Scientist: The target is an SMP-30/Gluconolactonase/LRE-like region domain-containing protein from the PVC group.

Target sequence: MFDLAGNLSLKVSDVTNSNGICWNAEATVMYYIDTPTKKILAYPFENETGEIGEPSMVVDTGKAGFAGSPDGMTIDAEGKLWVAMCHGGTVLRIDPLSGELLHQVDFPCVETTACAFGGPNLERLFVTTGLHKTLDEPDAGKVFLVDGLGVSGVPSFAYGK

Starting minibinder: MRIRPVEPEDLTSKRNRMTVKFLKAQKEYGRLVKKYMEAGDKEKLRKVLLEALRMKQAIRAAS

Predicted complex (target, then binder):
């Protein structure tokens, strides 16, 4: 919920149903996260019917040693995943074909919960954060902007090719 | 690379406001997808997945 200062706050109760979902530009693959599993999955996707096939694993973030658990997710124009790691204080850029970590963005609070590209030319990453149960983190709960990433989100005209 | 909290000035942009609203809607669709996957309800699952995809496409077209 916005206030006059532009602050957003995510309540602890809002994170109990944490997961991420996004599609490649062609909408032929659905990437899916169920946060407690710590796994990022790829489902074949039929964009006319909404039917999904058998999943394959992109990465097990727990076995890979990434702190926290994968939560909200989006995709960039190069087809790479951007995954908010809740309780990990990061957003990770991951290659969905190899599961490899390509880039890590560190935040000043641990509950990074979701992300999406926006701004001019979709070149800014918006990242939602929540409040930690016990830590007093001054900017926690606010939405953050990340500039200067050198990549952009998927334009709307690329969907439905 | 620069990281900062969103300021009220950023929200004068319609595109930025829509992006933030999309983040909230995205979580709600994720909740429904998990529900229908766990229930094995293939009909509701495919419908909610199509709705989520179309919403993402519509939000980007409006920005």
């Amino acid at each position: 919920m916005f206030d006059l200062a532009g602050n957003l706050s995510l309540k602890v109760s809002d994170v109990t149903n944490s997961n991420g979902i996004c599609w490649n530009a062609e909408a032929t693959v659905m990437y899916y996260i169920d946060t407690p599993t710590k796994k990022i999955l790829a489902y074949p996707f039929e964009n006319e019917t909404g039917e999904i096939g058998e999943p394959s694993m992109v990465v097990d973030t727990g076995k890979a040693g990434f702190a926290g658990s994968p939560d909200g997710m989006t995709i960039d124009a190069e087809g790479k995943l951007w995954v908010a790691m809740c309780h990990g204080g990061t957003v990770l850029r991951i290659d969905p074909l190899s599961g490899e970590l390509l880039h890590q963005v560190d935040f000043p609070c641990v509950e990074t919960t979701a992300c999406a590209f926006g701004g001019p030319n979709l070149e800014r990453l918006f990242v939602t954060t929540g409040l930690h149960k016990t830590l007093d983190e001054p900017d926690a709960g606010k939405v953050f902007l990340v500039d200067g990433l050198g990549v952009s989100g998927v334009p709307s005209f690329a969907y439905g090719k | 690379m620069r990281i900062r909290p969103v300021e009220p000035e950023d929200l004068t942009s319609k595109r930025n406001r829509m992006t933030v609203k999309f983040l909230k809607a995205q979580k709600e669709y994720g909740r429904l997808v998990k529900k229908y996957m766990e229930a094995g309800d293939k009909e509701k699952l495919r419908k909610v997945l199509l709705e989520a995809l179309r919403m993402k496409q519509a939000i980007r077209a409006a920005s």

All structures and binding outcomes here are computed predictions, not assay measurements.

The first round is F22W, in the binder's second helix. What happens?

Colleague: Phe22 has no steady target contact. With tryptophan, computed binding goes up, and this becomes the working design. Trp22 only grazes target Ala116, so the benefit may be indirect: binder Asn16, for instance, gains a hydrogen bond to the backbone of target Gly119.

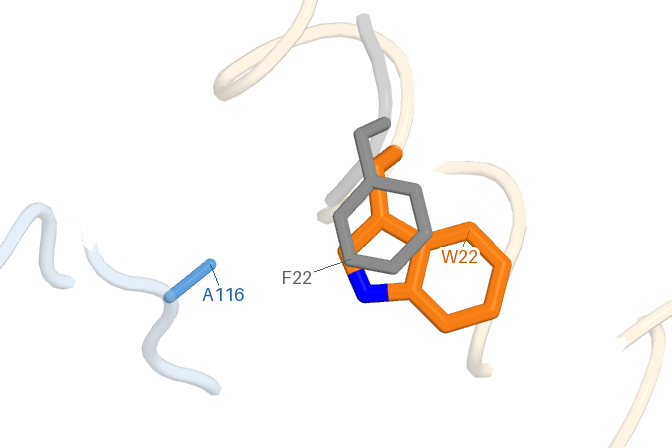
F22W beside target Ala116, with the old side chain gray, the new one orange and the target blue. Throughout, dashed lines are the polar contacts of just the one model drawn; the description keeps to bonds found in a majority of the models.

Scientist: And Q26E, one turn along?

Colleague: Gln26 brushes several target residues, including Ile21 and Met73. The mutation is expected to enhance affinity and is kept. Glu26 hydrogen-bonds to the backbone of both, probably because its carboxylate is a good acceptor for backbone NH groups.

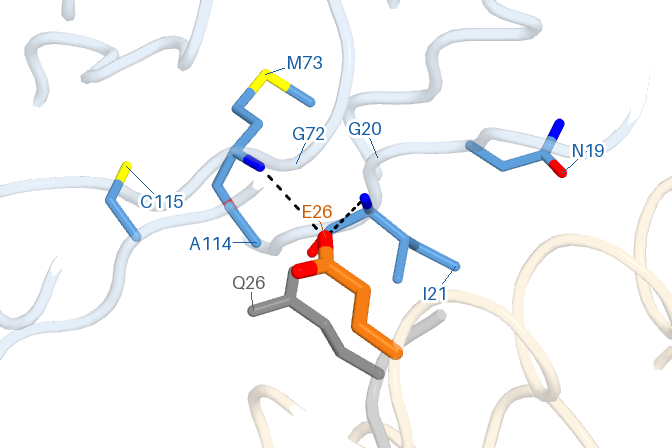
Q26E with target Ile21, Gly72 and Met73.

Scientist: What about R2P, in the binder's strand?

Colleague: Arg2 pairs backbone to backbone with target Asp147. Proline is predicted to be neutral and is not kept. It preserves that hydrogen bond and rests against Asp147, suggesting the pairing doesn't need arginine's side chain.

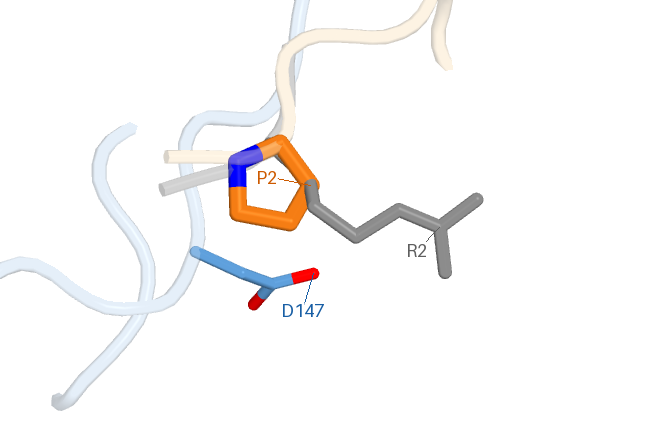
R2P beside target Asp147.

Scientist: K47R, in the third helix?

Colleague: Lys47 makes no lasting target contact. Computed binding is essentially unchanged, so lysine stays. Arginine carries the same charge and finds no partner either.

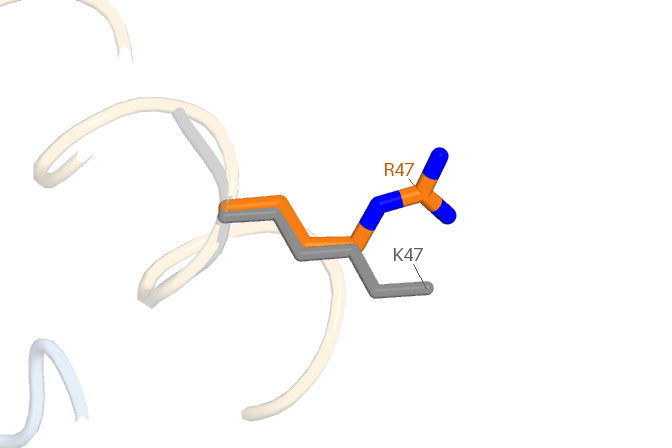
K47R, with no target residue near enough to draw.

Scientist: How does R60W fare, further along that helix?

Colleague: Arg60 lies against target Leu122, Val154 and Ser156. Tryptophan underperforms in silico and is dropped. It touches the same three, but binder Leu49 loses target Trp23 and binder Lys56 loses target Cys22. The rigid ring may nudge the helix out of place.

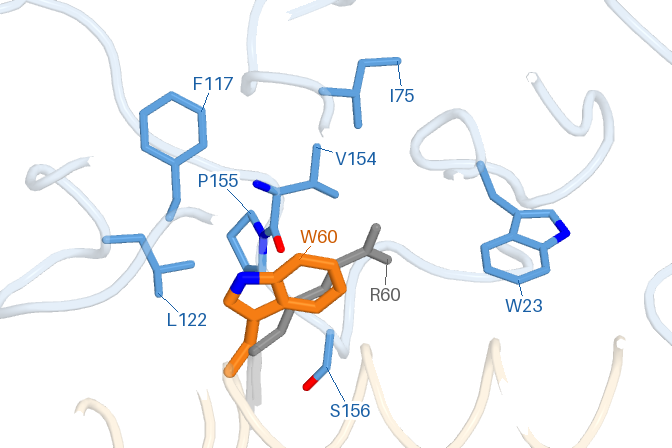
R60W with target Leu122, Val154 and Ser156.

Scientist: What does R2N/L11K/L49I do?

Colleague: Arg2 pairs with target Asp147, Leu11 in the first helix has no stable contact, and Leu49 meets target Trp23, Met30 and Phe45. Computed binding goes down sharply, and the set is discarded. Asn2 keeps the pairing, Lys11 stays clear, and Ile49 trades target Trp23 for Ile52. Binder Val20 also loses target Phe126. Packing may be disturbed, but no single mutation can be blamed.

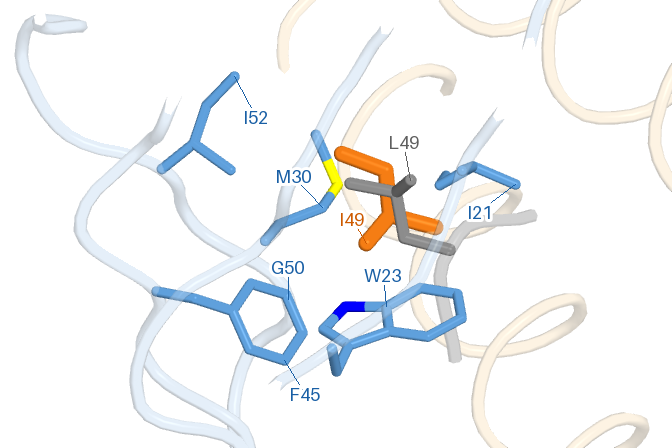
L49I with target Trp23, Met30, Phe45 and Ile52.

Scientist: And L23I, in the second helix?

Colleague: Leu23 nestles among target Ala114, Cys115, Ala116, Phe126 and Thr128. Isoleucine is predicted to be deleterious, so leucine stays. Ile23 loses Ala114, binder Trp22 loses target Ile21, and binder Glu26 loses its bond to target Met73. Branching nearer the backbone probably fits this patch less well.

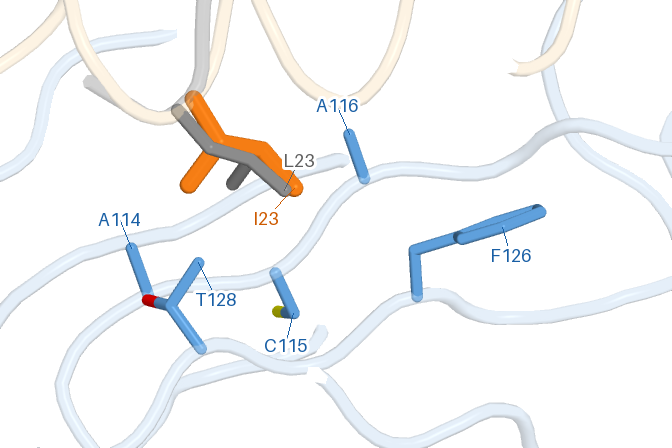
L23I with target Ala114, Cys115, Ala116, Phe126 and Thr128.

Scientist: What comes of K24E/E26L/L45G?

Colleague: Lys24 has no regular partner, Glu26 bonds to the target backbone, and Leu45 in the third helix contacts target Ile52. This variant is less likely to bind, by the model, and is set aside. Glu24 skims target Phe2, Leu26 touches target Ile21 without the hydrogen bonds, and Gly45 loses its contact. Either loss could matter, as could glycine's tendency to loosen helices.

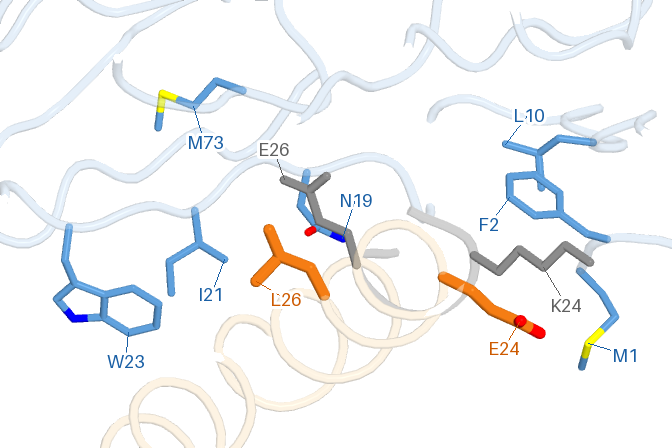
E26L and K24E with target Phe2, Ile21 and Met73.

Scientist: And T19V/L49I/M55F?

Colleague: Thr19, in the second helix, sits against target Ala116 and Phe126. In the third, Leu49 meets target Trp23, Met30 and Phe45, while Met55 has no steady contact. The combination outperforms in silico and becomes the working design. Val19 keeps both contacts, Ile49 loses Trp23, and Phe55 stays off the target, while binder Lys56 gains a hydrogen bond to target Thr74. Valine may suit its nonpolar neighbours better than threonine, but the credit can't be divided. Evidently L49I is tolerable in this company.

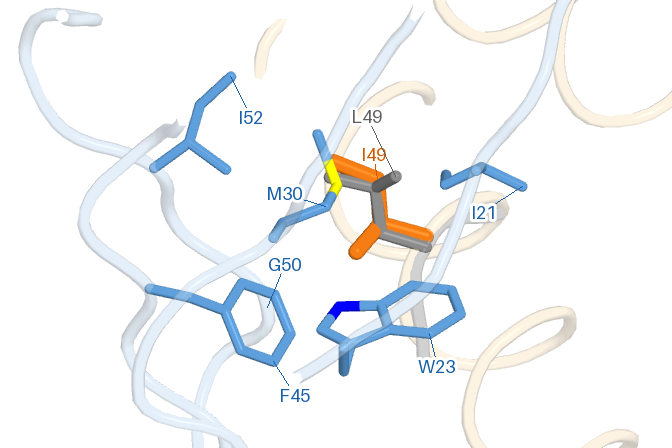
L49I with target Trp23, Met30 and Phe45.

Scientist: What about R2P/V6L/E28V?

Colleague: Arg2 pairs with target Asp147. Val6, just past the strand, touches target Phe126 and Leu145 and pairs with the Val143 backbone. Glu28, in the second helix, has no partner. The set is predicted to be neutral and is not adopted. Pro2 and Leu6 preserve those interactions and Val28 adds none, which may be why.

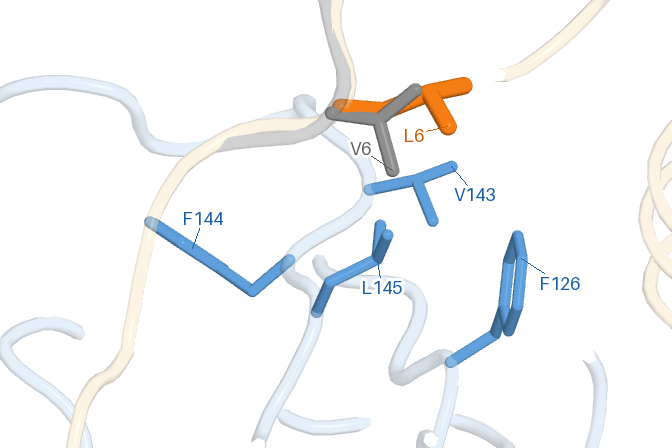
V6L with target Phe126, Val143 and Leu145.

Scientist: How does P5L/E51S/K56T compare?

Colleague: Pro5, in the strand, rests on target Lys142 and Phe144. In the third helix, Glu51 grazes target Leu4, and Lys56 contacts target Trp23 and Thr74. Computed binding holds level, and the working design stands. Leu5 adds target Asp139, Ser51 loses its contact, and Thr56 only brushes Trp23. Gains and losses may cancel, or all be minor.

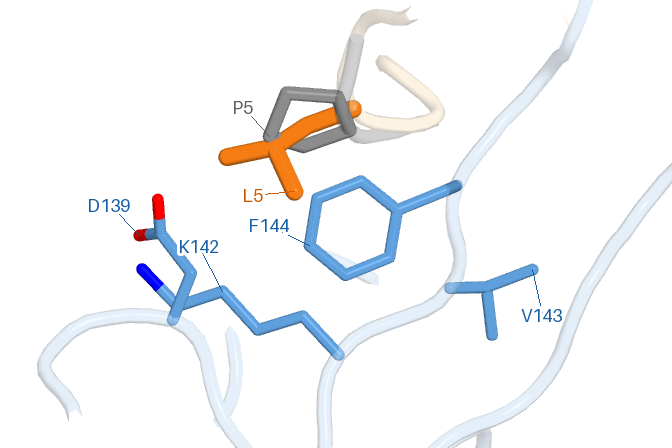
P5L with target Asp139, Lys142 and Phe144.

Scientist: R46N, in the third helix?

Colleague: Arg46 lies along target loop residues Thr49 and Gly50. Affinity is expected to stay about the same, and arginine remains. The shorter Asn46 reaches only Gly50, so the Thr49 contact seems dispensable, unless new contacts elsewhere compensate.

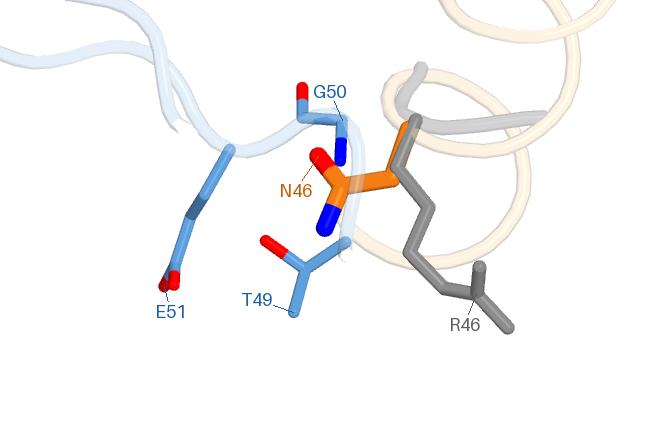
R46N with target Thr49, Gly50 and Glu51.

Scientist: What does V6L do alone?

Colleague: Val6 contacts target Phe126, Val143 and Leu145. The variant is about as likely to bind, by the model, so valine stays. Leucine keeps those partners and the backbone bond; apparently either aliphatic side chain fits.

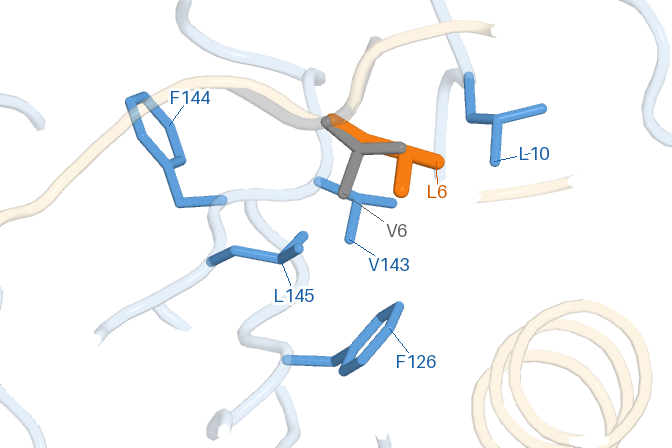
V6L among target Phe126, Val143, Phe144 and Leu145.

Scientist: And E51S alone?

Colleague: Binder Glu51 only just reaches target Leu4. Serine performs comparably in silico and is not kept. It loses that touch, which probably contributes little, while binder Lys56 shifts its hydrogen bonding from target Thr74 to the Ile21 and Met73 backbones.

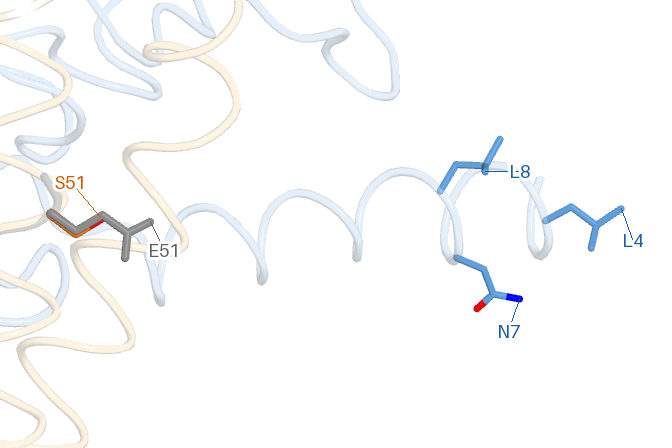
E51S with target Leu4, Asn7 and Leu8.

Scientist: What happens with G30F, in the second helix?

Colleague: The Gly30 backbone hydrogen-bonds to target Tyr32. Phenylalanine is expected to reduce affinity and is rejected. Its ring contacts target Asn19 and Tyr32, but binder Glu26 loses both bonds to the target backbone. The added bulk plausibly props the helix away.

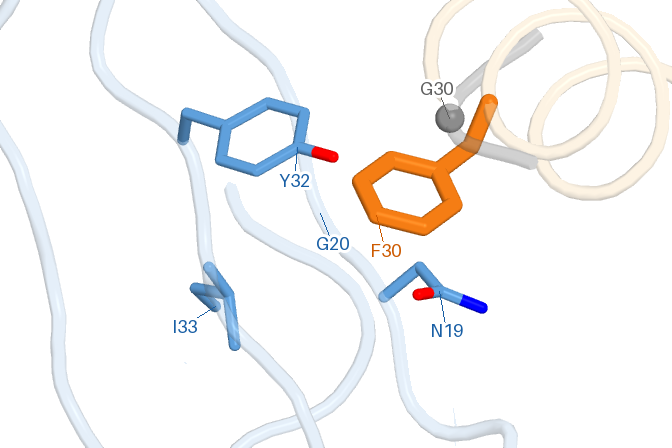
G30F with target Asn19 and Tyr32.

Scientist: And I3V/V33F/F55L?

Colleague: Ile3, in the strand, touches target Phe107, Phe144 and Val146. Val33, in the second helix, meets target Tyr32, and Phe55 has no steady contact. Computed binding goes down, so none is carried forward. Val3 loses Phe144, Phe33 adds target Met30, Tyr43 and Ile52, and Leu55 stays clear. Thinner strand packing or crowding by the new ring could be responsible; this round doesn't separate them.

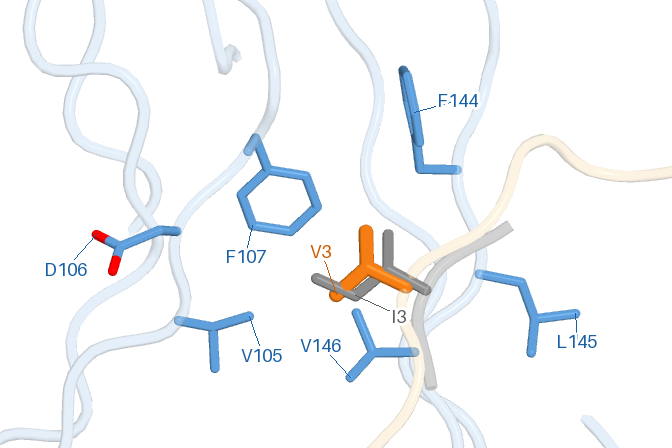
I3V with target Phe107, Phe144 and Val146.

Scientist: What about E51A?

Colleague: Binder Glu51 has just its glancing contact with target Leu4. Alanine is predicted to be neutral, leaving the working design unchanged. As with serine, the contact disappears and binder Lys56 switches partners, again suggesting this side chain matters little.

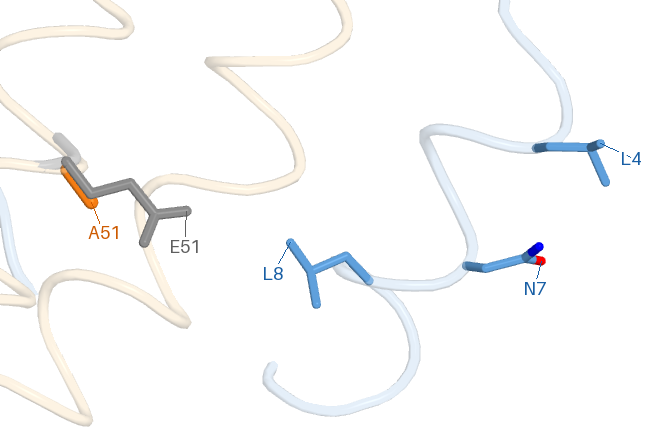
E51A with target Leu4, Asn7 and Leu8.

Scientist: Which design is best overall?

Colleague: The one carrying T19V/F22W/Q26E/L49I/M55F. By the model, it is far more likely to bind than the start, and its interface is confidently predicted.

Final sequence: MRIRPVEPEDLTSKRNRMVVKWLKAEKEYGRLVKKYMEAGDKEKLRKVILEALRFKQAIRAAS

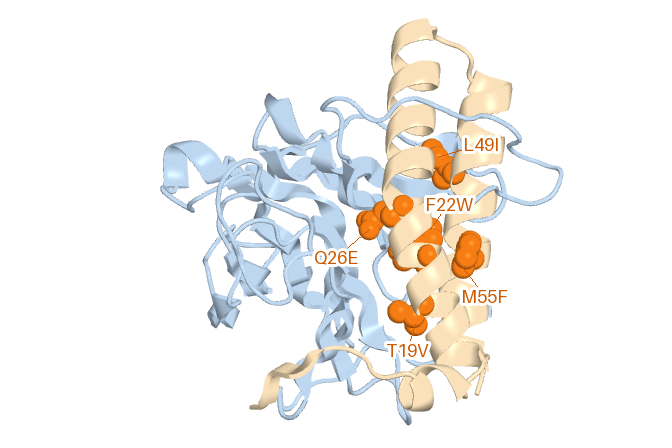
The final complex, with the target pale blue, the binder pale orange and the changed side chains as orange spheres.

Scientist: So what does this target want from a binder?

Colleague: The predictions favor a strand paired with the target backbone from Val143 to Asp147, supported by nonpolar side chains: isoleucine at binder position 3 and valine or leucine at 6. In the second helix they favor tryptophan at 22, leucine at 23, a glutamate at 26 bonding to the backbone of target Ile21 and Met73, and glycine over a bulky ring at 30. The third helix supplies aliphatic packing at 45 and 49, and does better with arginine than tryptophan at 60. Binder Val19, Ile49 and Phe55 are supported only as a group, while positions 46, 47 and 51 tolerate the mutations tried.

They disfavor changes that disturb binder Glu26: every variant that loses one or both of its hydrogen bonds has lower computed binding, even when it gains contacts elsewhere.